# Designing a minibinder for a Bogoriellaceae phosphohistidine phosphatase

Target, a phosphohistidine phosphatase from Bogoriellaceae: MTPRTLVLLRHAQAEPENGLGDAQRPLSGHGRRQAAALGPVLAAEVGHLDATLVSSALRTTETYKLVASGWDGAPEADVRDELYEAGPRDVLAVLAELPDDVRRVLVVGHEPTTSALAHLLDGERSTLAEMVSLGMSTANAAVLEVPVPWAELGRSTARLVTVLRPEL

Starting binder: LRVRVRVRGEELEVDLDPASGAPVRFRLRSGTVVDILLKPDDDDGDGRPTYDVVAKFEDDPDDLRPVKRVRA

Every structure and outcome here comes from a prediction model, with no binding measured.

## Trial 1: D41W and D46V

The template, meaning the best design so far, is initially the starting binder. Its loop residue D41 forms a salt bridge with target R10, and D46 rests against target P16. What do D41W and D46V do to predicted affinity?

Prediction: They reduce it sharply.

The model cannot place this variant reliably. Losing the charge pair with R10 is a plausible cause, though valine may contribute.

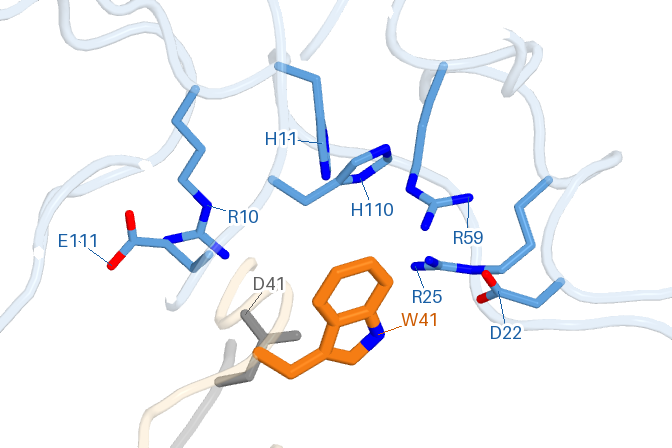
D41W near target R10, H11 and R25, with the old side chain gray, the new one orange and target residues blue. Only one of the repeated predictions is pictured each time, with dashes for its possible hydrogen bonds; the text follows the consensus of the predictions, so the two can differ.

## Trial 2: V33E and R65K

Both binder positions lie on strands. V33 has no stable target contact, while R65 touches target G87 and pairs with D90. Do V33E and R65K weaken or strengthen the modelled grip?

Prediction: They strengthen it, and this variant becomes the template.

K65 keeps the D90 salt bridge and hydrogen-bonds to the target's E85 backbone. Binder D62 gains a bridge to target R89, while V54 eases away from target P112. With E33 making no steady contact, lysine's fit is the likelier explanation.

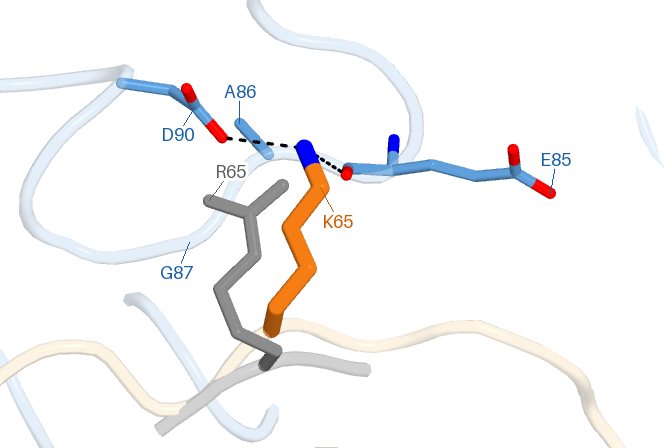
R65K beside target E85, G87 and D90.

## Trial 3: D60E and D62E

Binder loop residues D60 and D62 both pair with target R89, and D62 also reaches R155 and L120. Is the D60E/D62E variant expected to keep, gain or lose binding?

Prediction: It is likely to lose a great deal.

Most contacts survive, and binder D44 gains a bridge to target R25, but E62 lets go of R89. Glutamate may be too long here despite its matching charge.

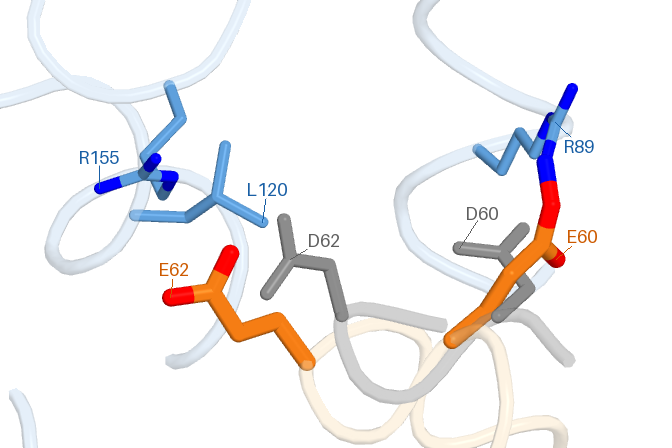
D60E and D62E with target R89, L120 and R155.

## Trial 4: D43E and D60L

In the binder's loop, D43 hydrogen-bonds to target H11, meets A14 backbone to backbone, and pairs with R25 and R59. D60 pairs with target R89. Do D43E and D60L improve or worsen predicted binding?

Prediction: They worsen it greatly.

No dependable complex emerges. Lengthening D43 could upset its polar network, and leucine cannot form a salt bridge, so either substitution could be responsible.

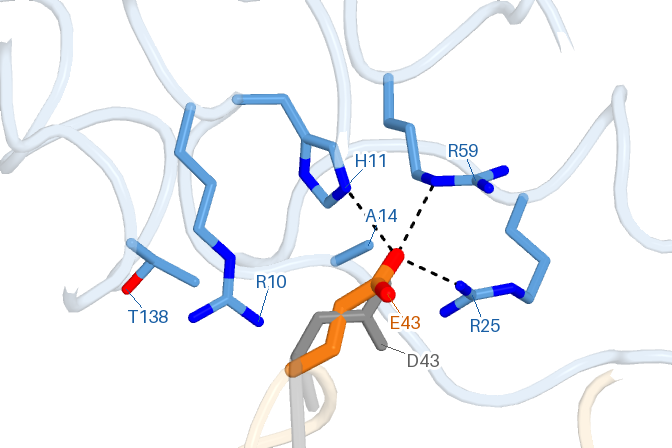
D43E among target H11, A14, R25 and R59.

## Trial 5: D41R and R69M

Binder D41 pairs with target R10, while R69, on a strand, sits near the like-charged target R25. How is the D41R/R69M variant predicted to fare against the template?

Prediction: It fares far worse.

Its position on the target is uncertain. Arginine at 41 would face another arginine, which probably outweighs any relief from removing R69's charge.

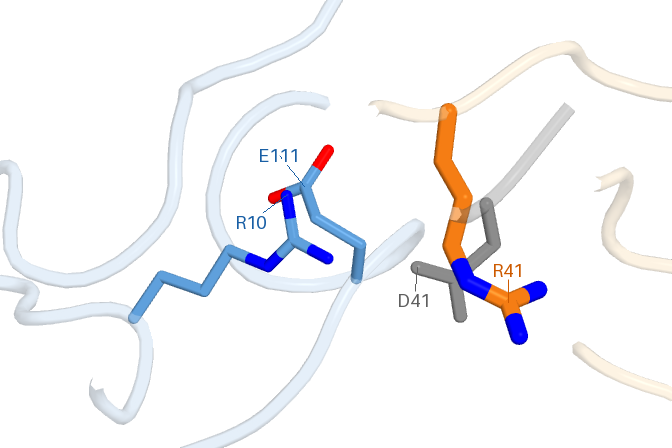
D41R near target R10 and E111.

## Trial 6: G45S and D63Y

In the binder's loops, G45 grazes target Q13 and D63 lies against target R89. Is combining G45S and D63Y expected to improve binding, or is it a liability?

Prediction: It is a serious liability.

The model finds no convincing arrangement. Glycine may allow a backbone shape that serine disfavors, or tyrosine may be too bulky beside R89.

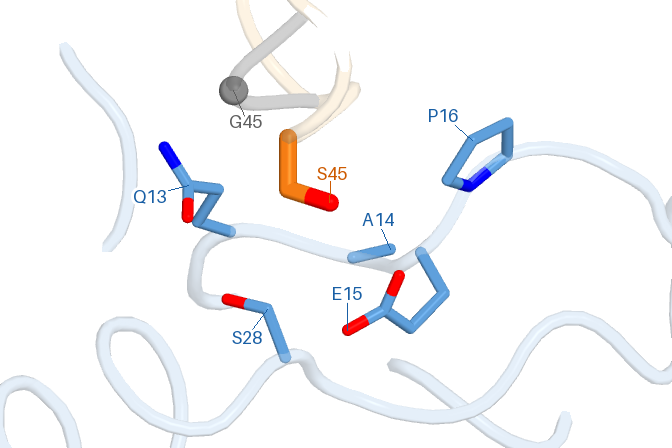
G45S near target Q13, A14, E15 and P16.

## Trial 7: V54I and K65R

Binder strand residue V54 just brushes target P112, and K65 bonds with target D90 and the E85 backbone. What do V54I and K65R do to predicted affinity?

Prediction: They reduce it.

I54 sits more fully against P112, and R65 keeps the salt bridge but lacks the backbone hydrogen bond. Together with trial 2, this suggests lysine suits position 65, though neither trial isolates it.

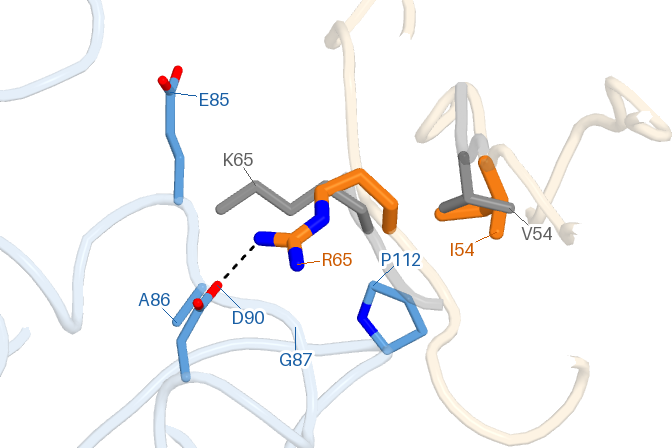
K65R and V54I with target E85, D90 and P112.

## Trial 8: L64W and K65F

Binder loop residue L64 lightly touches target G87 and P88, while K65 engages target E85 and D90. Do L64W and K65F weaken or strengthen the modelled grip?

Prediction: They weaken it severely.

The variant has no trustworthy placement. Phenylalanine can make neither of lysine's polar bonds, and adjacent aromatic side chains may crowd this surface.

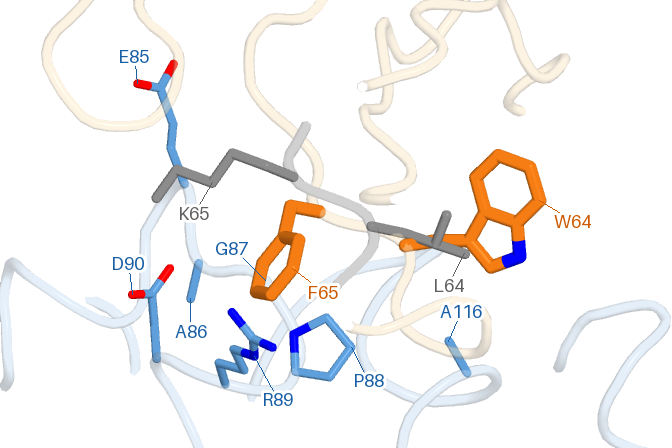
L64W and K65F near target E85, G87, P88 and D90.

## Trial 9: D63E and R71Q

Binder D63 lies against target R89, and R71, on the last strand, skims target P16. Is the D63E/R71Q variant expected to keep, gain or lose binding?

Prediction: It is likely to gain, and it becomes the template.

E63 still leans on R89, and Q71 has no lasting contact. The contacts do not explain the gain.

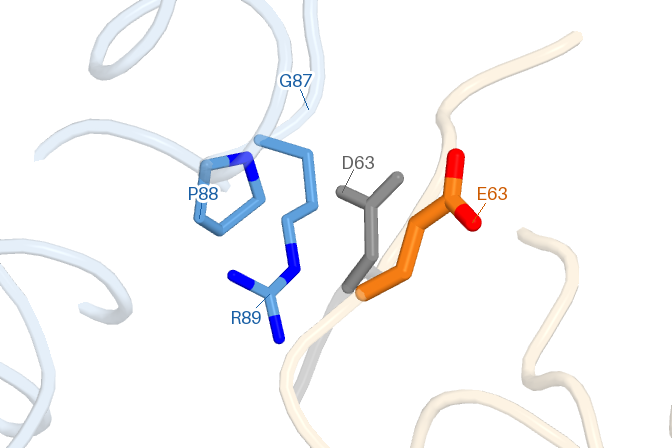
D63E beside target G87, P88 and R89.

## Trial 10: G45I and D52F

Binder G45 grazes target Q13, and strand residue D52 rests on target P112. Do G45I and D52F improve or worsen predicted binding?

Prediction: They worsen it greatly.

I45 touches target Q13, E15 and P16, and F52 touches E111 and P112. However, binder D43 loses its backbone hydrogen bond to target A14, and D44 leaves P16. The added bulk seems to displace the acidic loop.

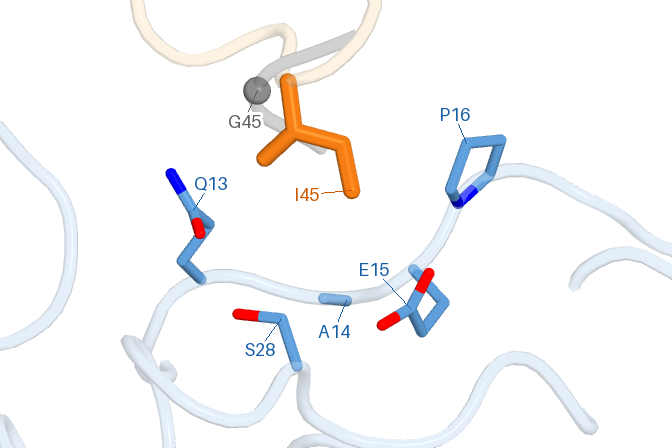
G45I against target Q13, E15 and P16.

## Trial 11: S20T and D52F

Binder loop residue S20 has no regular target contact, while D52 meets target P112. How is the S20T/D52F variant predicted to fare against the template?

Prediction: It fares worse.

T20 makes no steady contact either, and F52 again covers target E111 and P112. Binder D43 gains a bridge to target R10 but loses H11 and A14. The ring may be shifting the loop even with G45 intact.

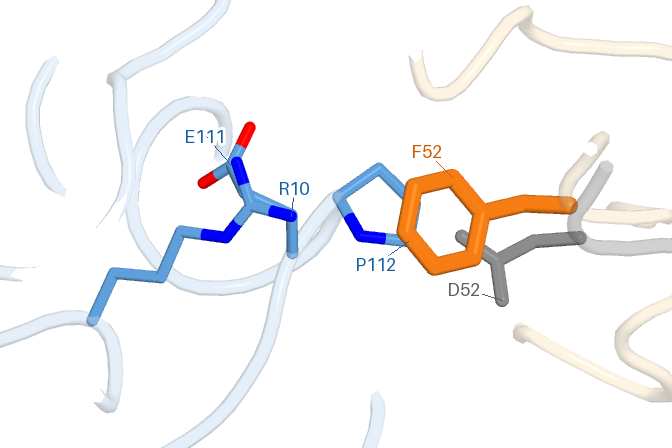
D52F near target R10, E111 and P112.

## Trial 12: G45I and E58D

Binder G45 makes only glancing contact with target Q13, and loop residue E58 has no consistent partner. Is combining G45I and E58D expected to improve binding, or is it a liability?

Prediction: It is a serious liability.

I45 presses on Q13, and D58 finds no partner. Binder D42 gains a bridge to target R10, while R69 nears the like-charged target R59. Every variant replacing G45 fares far worse, suggesting the loop needs glycine's flexibility or small size.

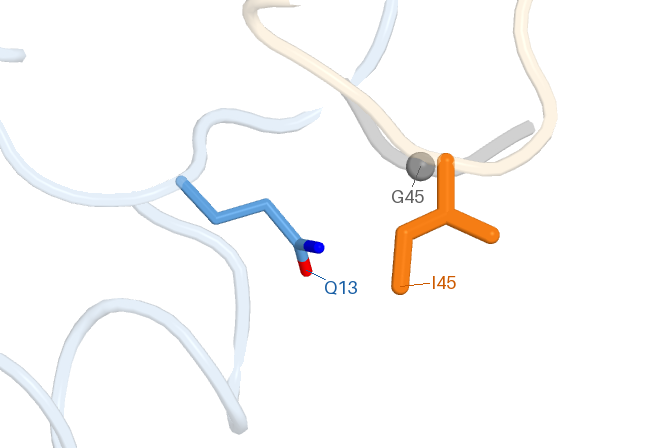
G45I beside target Q13.

## Trial 13: D46E and E63Q

Binder D46 touches target P16, and E63 lies along target R89. What do D46E and E63Q do to predicted affinity?

Prediction: They raise it, and this variant becomes the template.

Q63 touches target G87 and R89 and hydrogen-bonds to D90 and the R89 backbone. Its neutral amide can donate hydrogen bonds, which plausibly suits D90 better than an acid does. E46 leaves P16, binder D42 and D43 gain bridges to target R10, and R69 approaches target R59.

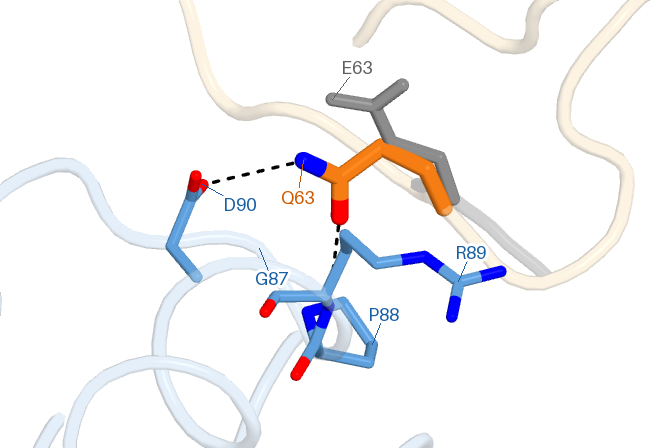
E63Q with target G87, R89 and D90.

## Trial 14: D60E and D62K

Binder D60 pairs with target R89, while D62 bridges R89 and R155 and touches L120. Do D60E and D62K weaken or strengthen the modelled grip?

Prediction: They weaken it severely.

The model settles on no reliable complex. Lysine between these arginines would probably be repelled, although D60E also appears in the unfavorable trial 3.

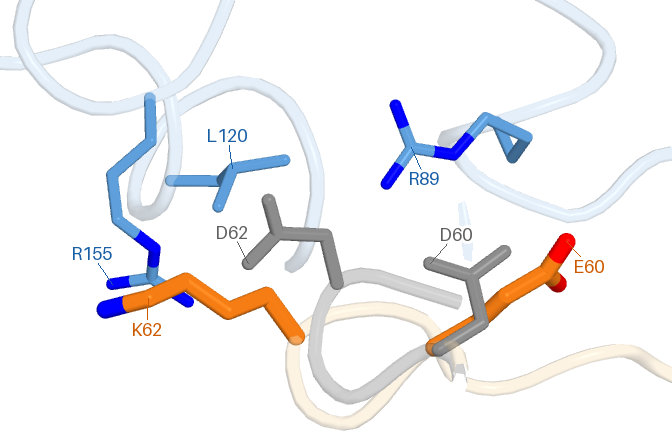
D60E and D62K, overlaid on the template's pose, near target R89, L120 and R155.

## Trial 15: E46D and L64I

Binder E46 has no stable contact, and L64 now rests against target P112. Is the E46D/L64I variant expected to keep, gain or lose binding?

Prediction: It is likely to keep it, and the template stays unchanged.

D46 regains target P16, and I64 touches target P88 instead of P112. Binder D43 loses its R10 bridge, and R69 withdraws from target R59. This even outcome hints that Q63 drives the gain in trial 13.

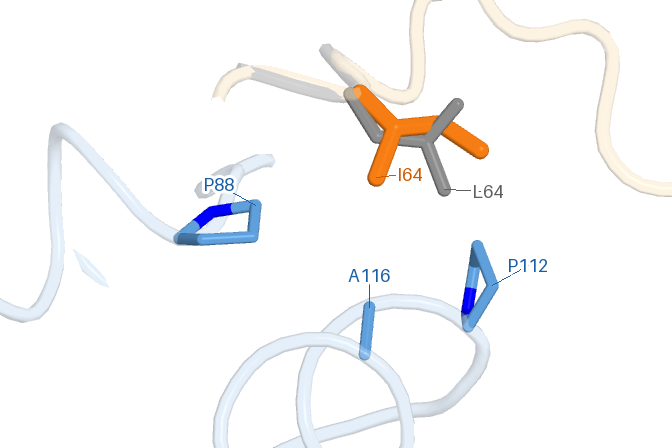
L64I near target P88, P112 and A116.

## Trial 16: D62K and K65S

Binder D62 engages target R89, R155 and L120, while K65 bonds with target D90 and the E85 backbone. Do D62K and K65S improve or worsen predicted binding?

Prediction: They worsen it greatly.

No credible placement appears. Lysine reverses the charge facing the arginines, and serine cannot form the D90 salt bridge, so both may contribute.

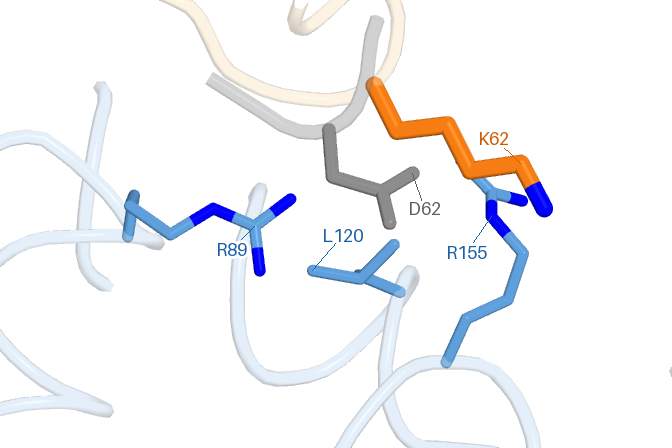
D62K, overlaid on the template's pose, near target R89, L120 and R155.

## What the target wants

The best design comes from trial 13 and carries V33E, D46E, D63Q, R65K and R71Q. It is predicted to bind far better than the start, with a confidently modelled interface.

Final binder: LRVRVRVRGEELEVDLDPASGAPVRFRLRSGTEVDILLKPDDDDGEGRPTYDVVAKFEDDPDQLKPVKRVQA

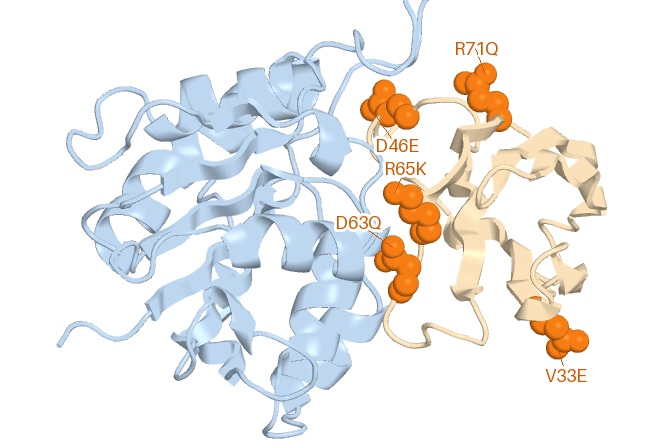
The final complex, with the target pale blue, the binder pale orange and side chains that differ from the start as orange spheres.

Because substitutions come in pairs, preferences at single positions are inferences. The predictions favor an acidic binder loop, with D41, D42 and D43 facing target R10, and D43 also engaging H11, A14, R25 and R59. Glycine at binder position 45 appears to support that loop.

They also favor short acids at binder 60 and 62 against target R89, with D62 reaching R155. Beside these, glutamine at 63 and lysine at 65 bond with target D90 and the nearby backbone. Binder K39, D52 and L64 meet target P112, and P66 covers target E85 and A86. Aspartate or glutamate at binder 46, and leucine or isoleucine at 64, appear acceptable.

The predictions argue against positive charges at binder 41 or 62, longer acids at 43, 60 or 62, any side chain at 45, and aromatic rings at 41, 52 or 63 to 65. Extra contact seems of little use when it disturbs the existing polar bonds.